A lysine with leucines for neighbours sits in the middle of this site, offering a binder both a positive charge and a greasy stretch of carbon. The target is a cyclodeaminase/cyclohydrolase family protein from an Omnitrophica bacterium, possibly just one domain of it.

Target sequence: MRSYRLKFKAYLDDLGKRKASPGGGSTVALAFCLGVSLLEKAVSYSLVLKPKNFGQGQRNKKLRKGLEVLKSLKKKIYPCIDRDSVIFAKIMANQGARRRQFIQQSEKIIIQLADSSQKAFLLAKALESGIKKSIISDYYIGLELIKIALLGSILNLEANQTMFGRKNRYINKFKKALEKWQRS

Starting binder: SEDEDFEERANDFFDAFVVYAEKGNKEGMRYVKRVFKRFVESRGDSKKLKETAREKDILFDVVLDFVEKN

Predicted structure:
């Protein structure tokens, strides 16, 4: 068994320091990856090795397809854990058009994370009835982490609006989605 | 940039699909799936485009099946 606390120590220490990065952008991407990993676990534990009938076979097929999407979304977002710091440093080191390009890149990453959170949440809800009761707590923890990832993305887009004077057309869409998820 | 335009347009299809799903409008959901399929067919054959399209296709199928059963 591996010691995971030692693998996270430098990251957690850096998050707590008075310096520009890593920060909330990196942490939101990590929360997404943690949430999706728990959803992957819940789906994997819910597969039936030898389906007895058409219904179990179709359930397995849907779960395997869902697992494929979860893995794809995580692969796409995983680099964002580090990319937030790199782009922020470039924004601070540049002026004019080049600075605006890096701000746009930052927004693109945050939008990608918010969109992926919506997809992961909707997918997980569609799979819920197929999740075994024995793993359902990890499924719910994963869902809550996905909600945090969407909330954090909204907060980061709003911060960019304030800091850089940019209006973002996606913020209201994401807020509506989160509002509905918190009522469920 | 063309890949970025595709991703934005694909997300617009997903948004429309979700609106129909929230209303329980299965015909609207099927319509969005059909139009998205034609859109993908019109855009060529890059690896990234295929990956995005497959991701969306699975999402549409899984969510539509959920709505149809509930």
């Amino acid at each position: 068994m591996r010691s995971y606390r030692l693998k996270f120590k430098a990251y957690l220490d850096d998050l707590g320091k008075r310096k520009a990065s890593p920060g909330g952008g990196s942490t939101v991407a990590l929360a997404f990856c943690l949430g999706v990993s728990l959803l992957e676990k819940a789906v994997s534990y819910s597969l039936v090795l030898k389906p007895k009938n058409f219904g179990q076979g179709q359930r397995n097929k849907k779960l395997r397809k869902g697992l494929e999407v979860l893995k794809s979304l995580k692969k796409k977002i995983y680099p964002c854990i580090d990319r937030d710091s790199v782009i922020f440093a470039k924004i601070m080191a540049n002026q004019g058009a080049r600075r605006r390009q890096f701000i746009q890149q930052s927004e693109k990453i945050i939008i990608q994370l918010a969109d992926s959170s919506q997809k992961a949440f909707l997918l997980a809800k569609a799979l819920e009835s197929g999740i075994k009761k024995s793993i359902i707590s990890d499924y719910y923890i994963g869902l809550e982490l996905i909600k945090i990832a969407l909330l954090g993305s909204i907060l980061n887009l709003e911060a960019n609006q304030t800091m850089f004077g940019r209006k973002n057309r996606y913020i209201n869409k994401f807020k509506k989605a989160l509002e509905k998820w918190q009522r469920s | 940039s063309e890949d970025e335009d595709f991703e934005e347009r694909a997300n617009d299809f997903f948004d429309a699909f979700v609106v129909y799903a929230e209303k329980g409008n299965k015909e609207g959901m099927r319509y969005v799936k059909r139009v998205f399929k034609r859109f993908v067919e019109s855009r060529g054959d890059s690896k990234k485009l295929k990956e995005t399209a497959r991701e969306k296709d699975i999402l549409f199928d899984v969510v539509l099946d959920f709505v149809e059963k509930n």

That lysine is the target's Lys119. Beside it lie Leu122, Leu123 and Val69, and more lysines ring this mostly helical surface. The binder, a 70-residue miniprotein, meets it with helices 1 and 3. Every structure and outcome here is a computed prediction, and none is a laboratory measurement.

## Candidate 1: position 62

The binder's Val62, on helix 3, rests against the target's Lys62 and Leu123. The edit is Val62 to Ile. Introduced into the starting design, it produces a predicted gain in binding.

Ile62 keeps both partners and also reaches the target's Lys65. Its extra carbon probably fills space that valine leaves open. Elsewhere, the binder's Glu55 picks up the target's Leu73, while its Leu59 slips off Val69. This becomes the running best.

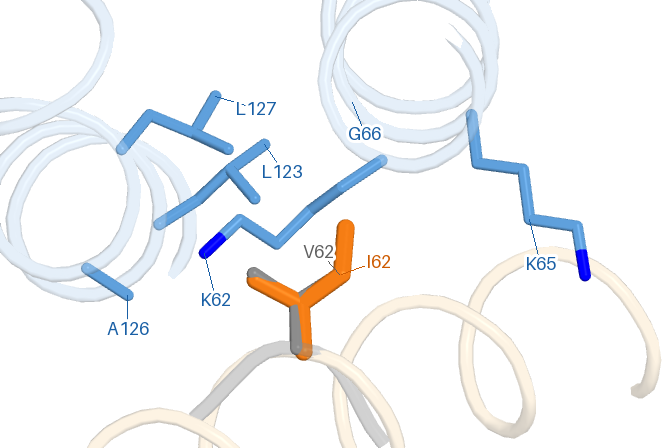
Val62 to Ile, with the old side chain gray, the new one orange and target residues, including Lys62, Lys65 and Leu123, blue. In every panel, a dashed line is a polar contact in that particular model; the text follows the consensus of the predictions, so the two can differ.

## Candidate 2: positions 14 and 55

The edits are Phe14 to Glu and Glu55 to Asn. Phe14, on helix 1, lies against the target's Gln118, Lys119 and Leu122. Glu55, on helix 3, hydrogen-bonds to the target's Ser72, touches Leu73 and forms a salt bridge with Lys76. Edited this way, the binder is expected to bind far less strongly.

No reliable bound arrangement emerges, so new contacts cannot be read. Putting a charge where a ring covers leucine is plausibly costly, but either edit could be responsible.

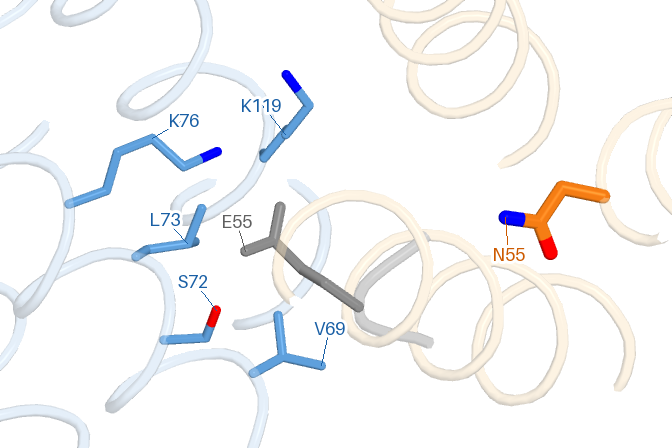
Glu55 to Asn, overlaid on the earlier design's pose, near target Ser72, Leu73 and Lys76.

## Candidate 3: position 66

Phe66, on the binder's helix 3, touches the target's Ala126. The sequence containing Phe66 to Glu is predicted to bind about as tightly as the running best.

Glu66 still touches Ala126 and adds a salt bridge to the target's Lys62, while the binder's Arg54 stops packing against Glu68. The gains and losses may cancel, and the edit is set aside.

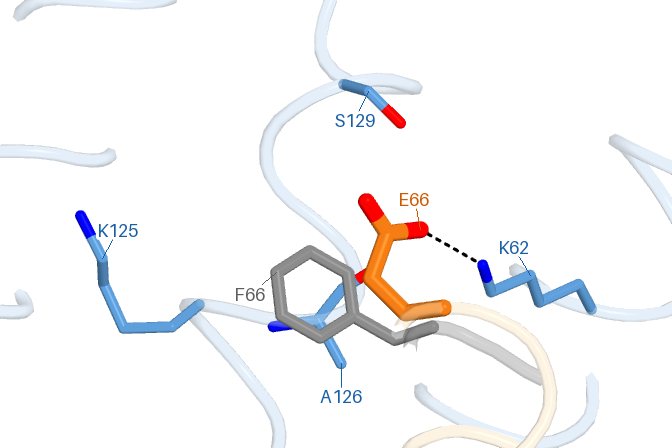
Phe66 to Glu, near target Lys62 and Ala126.

## Candidate 4: positions 4 and 14

Glu4 to Val comes with Phe14 to Tyr. Glu4, early in helix 1, pairs with the target's Lys108, and Phe14 covers Gln118, Lys119 and Leu122. With these edits, the modelled association deteriorates sharply.

Val4 only grazes Lys108, and Tyr14 keeps Lys119 and Leu122 but loses Gln118. Tyrosine's hydroxyl may be hard to accommodate here, although this pair cannot separate that from the valine's effect.

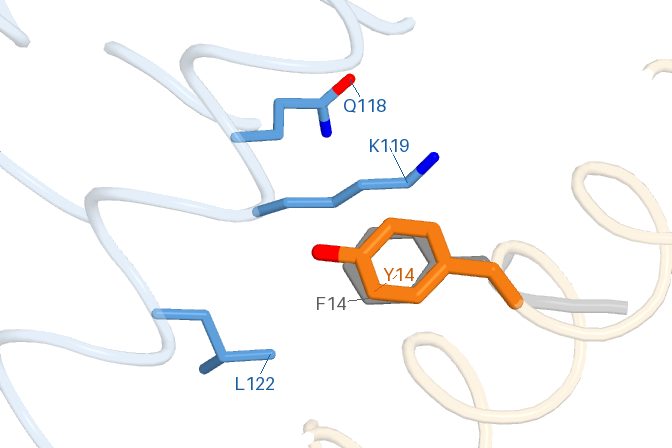
Phe14 to Tyr, beside target Gln118, Lys119 and Leu122.

## Candidate 5: position 22

Glu22, on helix 1, lies along the target's Lys180 and forms a salt bridge with it. Given Glu22 to Leu, the binder is predicted to bind worse.

Leu22 still leans on the lysine but cannot pair with its charge, and the binder's Glu55 loses Leu73. Nonpolar contact alone apparently does not replace this salt bridge.

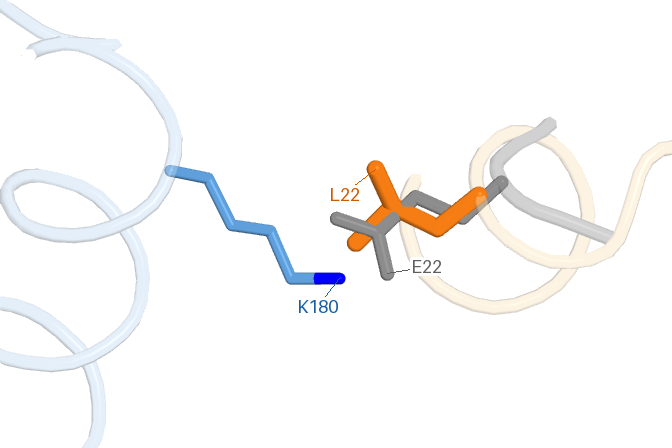
Glu22 to Leu, beside target Lys180.

## Candidate 6: position 55

The edit is Glu55 to Val, at the residue that meets the target's Ser72, Leu73 and Lys76. Assessed computationally, this binder performs like the running best.

Val55 gives up the hydrogen bond and salt bridge and nestles against the target's Val69 and Ser72, while the binder's Arg54 loses its packing with Glu68. Exposed polar contacts compete with water, which may make them cheap to trade away. The running best keeps Glu55.

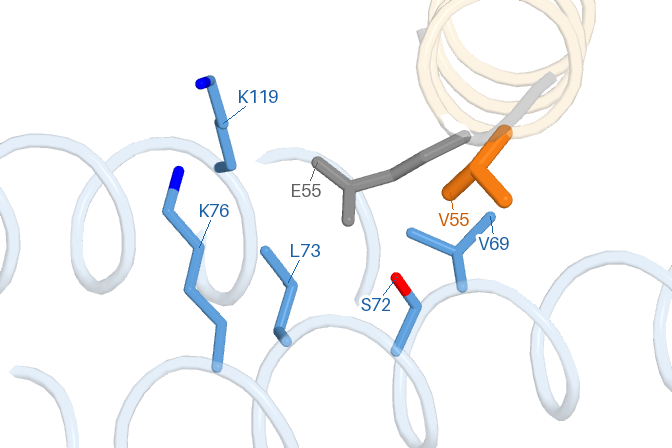
Glu55 to Val, among target Val69, Ser72, Leu73 and Lys76.

## Candidate 7: position 4

Glu4 to Tyr replaces the acid paired with the target's Lys108. Introduced into the running best, it produces no net change in predicted binding.

Tyr4 lies against the lysine instead. The salt bridge therefore looks dispensable, which turns suspicion in candidate 4 toward Tyr14, though valine itself is not cleared.

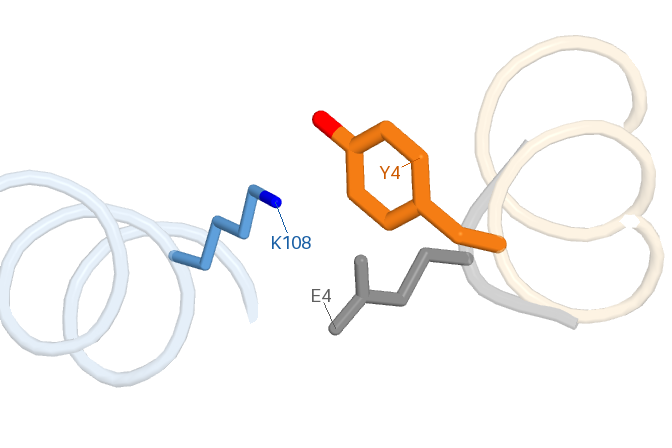
Glu4 to Tyr, beside target Lys108.

## Candidate 8: position 62

The binder's Ile62 sits among the target's Lys62, Lys65 and Leu123. If the binder is edited by Ile62 to Trp, it is expected to bind much less strongly.

The prediction settles on no dependable complex. A space that welcomes one extra carbon is probably too small for a double ring, which would hold the helices apart.

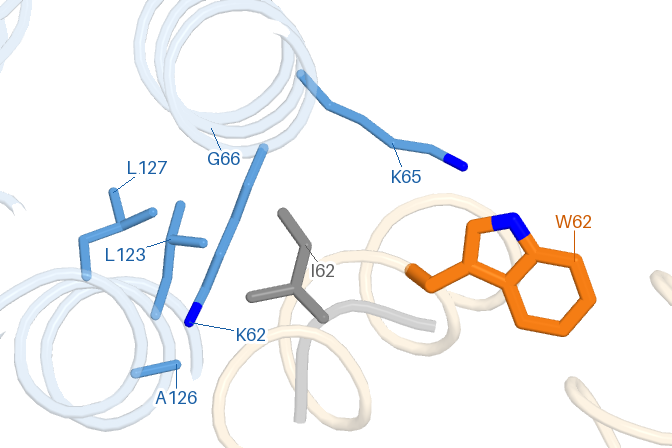
Ile62 to Trp, among target Lys62, Lys65, Gly66 and Leu123.

## Candidate 9: positions 55 and 66

The edits are Glu55 to Ala and Phe66 to Asp. Glu55 engages the target's Ser72, Leu73 and Lys76, and Phe66 touches Ala126. The sequence containing both binds with essentially unchanged tightness in the prediction.

Ala55 just brushes the target's Val69 and Ser72, and Asp66 stays against Ala126. The binder's Lys56 also no longer sits close to the like charge of Lys119. Both edited positions seem tolerant, making Glu14 the likelier, though unproven, cause of the loss in candidate 2. Neither edit is kept.

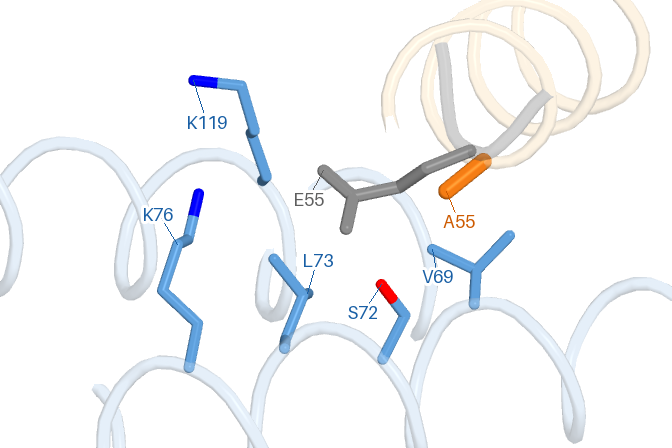
Glu55 to Ala, near target Val69, Ser72 and Lys76.

## Candidate 10: position 4

Glu4 to Asp shortens the side chain that pairs with the target's Lys108. With this edit, the modelled association seems to hold.

Asp4 keeps the salt bridge, presumably because the long, flexible lysine can adjust. The running best is unchanged.

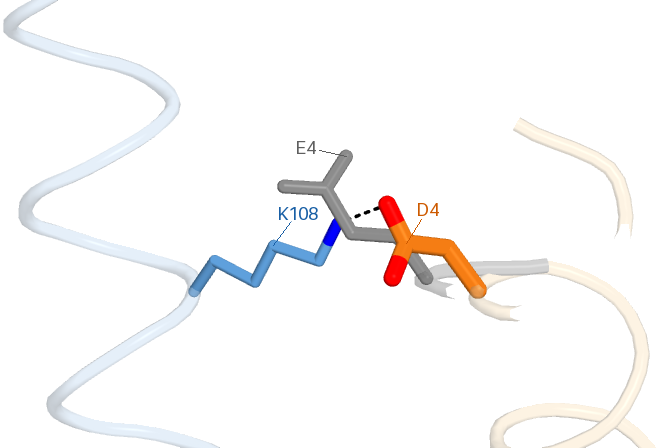
Glu4 to Asp, beside target Lys108.

## Candidate 11: position 8

Glu8, on helix 1, forms a salt bridge with Arg169 in a target loop. Given Glu8 to Asp, the binder is predicted to bind no differently.

Asp8 loses the arginine and makes only glancing contact with the target's Lys108, and the binder's Glu55 drops Leu73. This salt bridge seems to contribute little, but the edit offers no gain and is not kept.

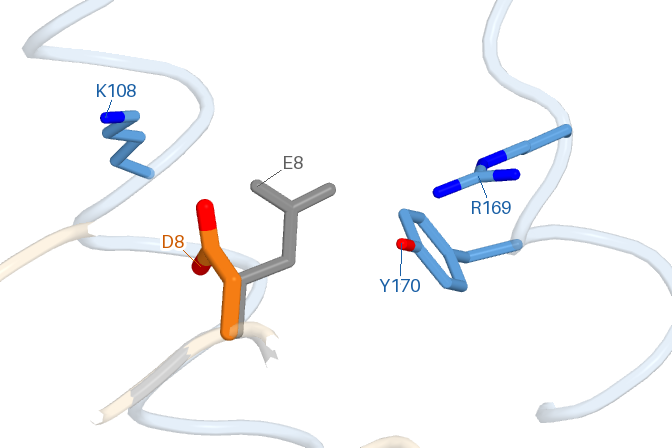
Glu8 to Asp, near target Lys108, Arg169 and Tyr170.

## Candidate 12: position 22

Glu22 to Lys reverses the charge of the residue that lies along the target's Lys180 and pairs with it. Assessed computationally, this binder underperforms the running best.

Lys22 hardly meets Lys180, as one might expect of two positive charges. Leucine and lysine both forfeit the salt bridge and both fare worse, suggesting that the negative charge matters here.

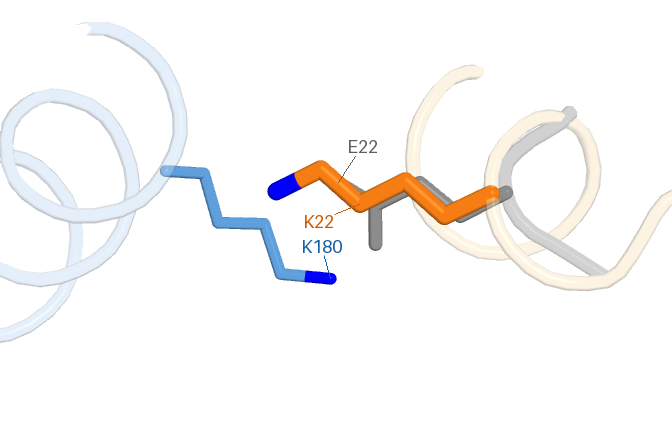
Glu22 to Lys, beside target Lys180.

## Candidate 13: positions 59 and 66

Leu59 to Ile comes with Phe66 to Glu. Leu59, on helix 3, presses against the target's Lys119 and Leu123, and Phe66 touches Ala126. Introduced into the running best, the pair produces a predicted gain in binding.

Ile59 keeps Lys119 and trades Leu123 for Val69. Glu66 again touches Ala126 and pairs with the target's Lys62, and the binder's Arg54 again stops packing against Glu68. Candidate 3 differs only in having Leu59, so isoleucine makes the difference, at least alongside Glu66. Branching nearer the backbone may fit this patch better. Both edits enter the running best.

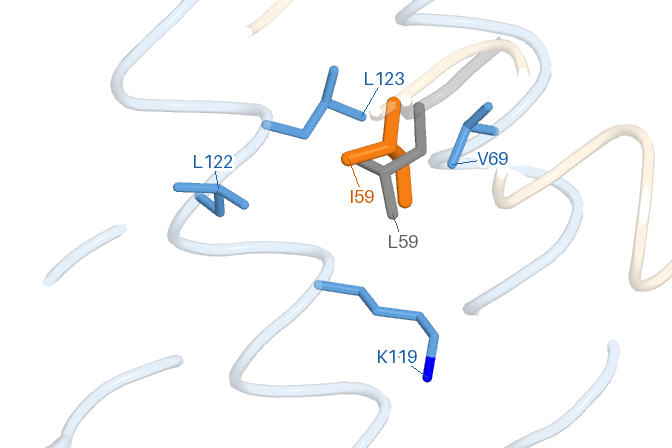
Leu59 to Ile, among target Val69, Lys119, Leu122 and Leu123.

## Candidate 14: position 47

The binder's Lys47, on helix 3, has no consistent partner on the target. If the binder is edited by Lys47 to Glu, it is expected to bind about as strongly.

Glu47 finds no partner either. Extra negative charge away from the interface seems to buy little, even against a lysine-rich target, and Lys47 stays.

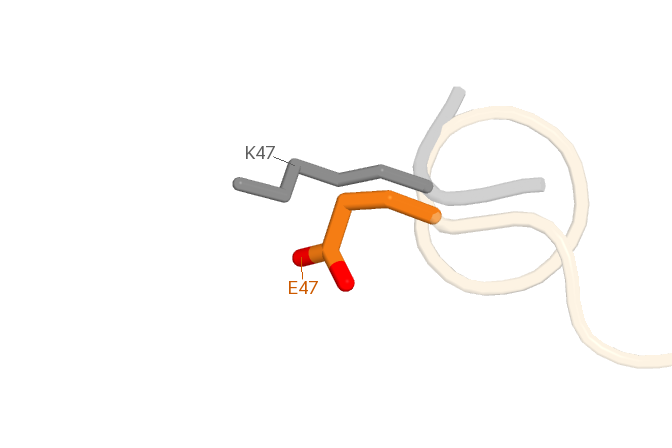
Lys47 to Glu, with no target residue near enough to draw.

## Candidate 15: position 56

The binder's Lys56, on helix 3, lies against the target's Lys119, bringing two positive charges together. The sequence containing Lys56 to Gln is predicted to bind more tightly.

Gln56 only skims Lys119. Elsewhere, the binder's Asn11 loses its hydrogen bond to Lys119, and its Glu55 shifts its packing from Leu73 to Ser72. Relief of repulsion is the likely reason, since neutral glutamine removes the like charge outright. This becomes the running best.

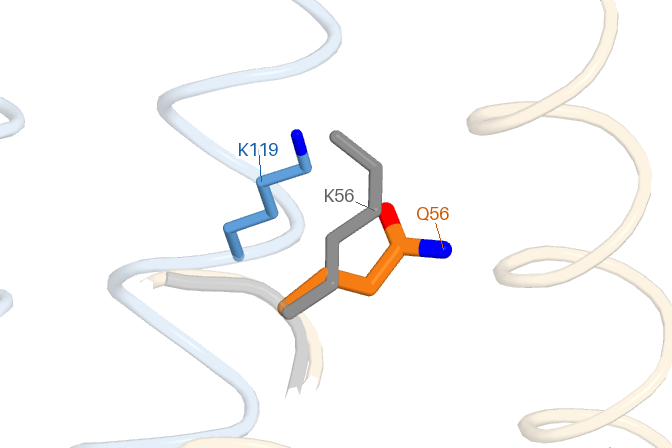
Lys56 to Gln, beside target Lys119.

## Candidate 16: positions 58 and 66

The edits are Ile58 to Tyr and Glu66 to Lys, both on helix 3. Ile58 rests on the target's Lys65 and Val69, while Glu66 touches Ala126 and pairs with Lys62. With these edits, the modelled association deteriorates greatly.

Tyr58 keeps only Val69. Lys66 loses the salt bridge, stays against Ala126 and hydrogen-bonds to the backbone of the target's Lys125. The binder's Ile62 also loses a contact with Leu127. A bulky ring may unseat the helix, or the added positive charge may repel the target; the two cannot be told apart here.

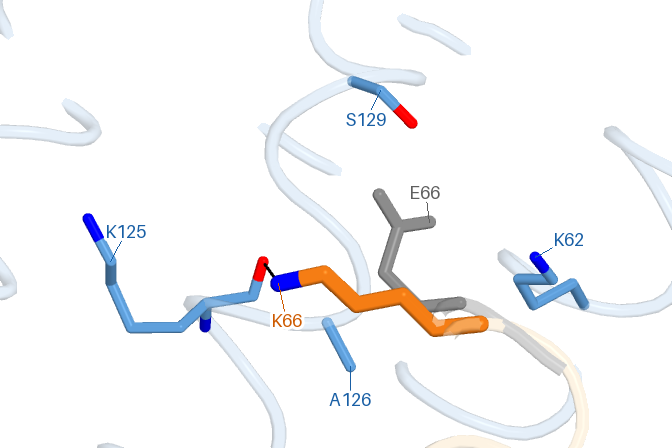
Glu66 to Lys, near target Lys62, Lys125 and Ala126.

## The resulting design and its lessons

The best design is candidate 15, which carries Val62 to Ile, Leu59 to Ile, Phe66 to Glu and Lys56 to Gln. Its modelled interface is confident, and it is predicted to bind far better than the starting design.

Final binder: SEDEDFEERANDFFDAFVVYAEKGNKEGMRYVKRVFKRFVESRGDSKKLKETAREQDIIFDIVLDEVEKN

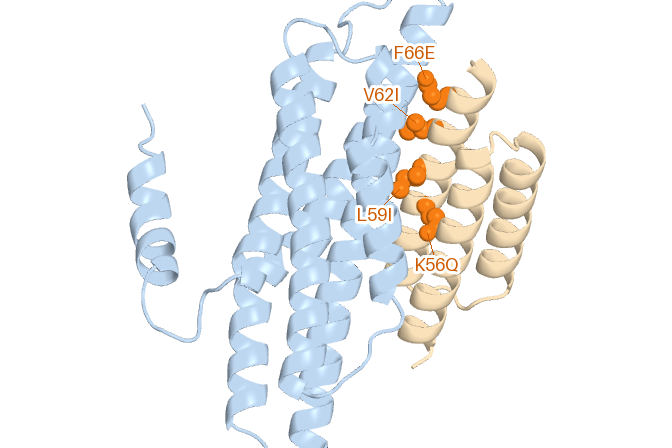
The final complex, with the target pale blue, the binder pale orange and side chains that differ from the start as orange spheres.

The predictions favor a snug nonpolar core. On the binder, isoleucine suits position 59, against the target's Val69 and Lys119, and position 62, against its Lys62, Lys65, Leu123 and Leu127. Phe14 and Ile58 are worth keeping, although their replacements appear only in paired edits. The binder's Val63, on the target's Leu122, completes the core but is untested.

Around that core, the predictions favor an acid at binder position 22, facing Lys180, and neutral glutamine at 56, beside Lys119. Positions 4, 8, 47 and 55 tolerate some change, and 66 accepts phenylalanine or an acid. The binder's Asn11, Asp15, Arg54 and Asp65 meet the target's Asp115, Lys173, Glu68 and Lys62 respectively, but their worth is also untested. What the predictions argue against is oversized rings in the core, above all tryptophan at 62, and positive charge facing the target's lysines.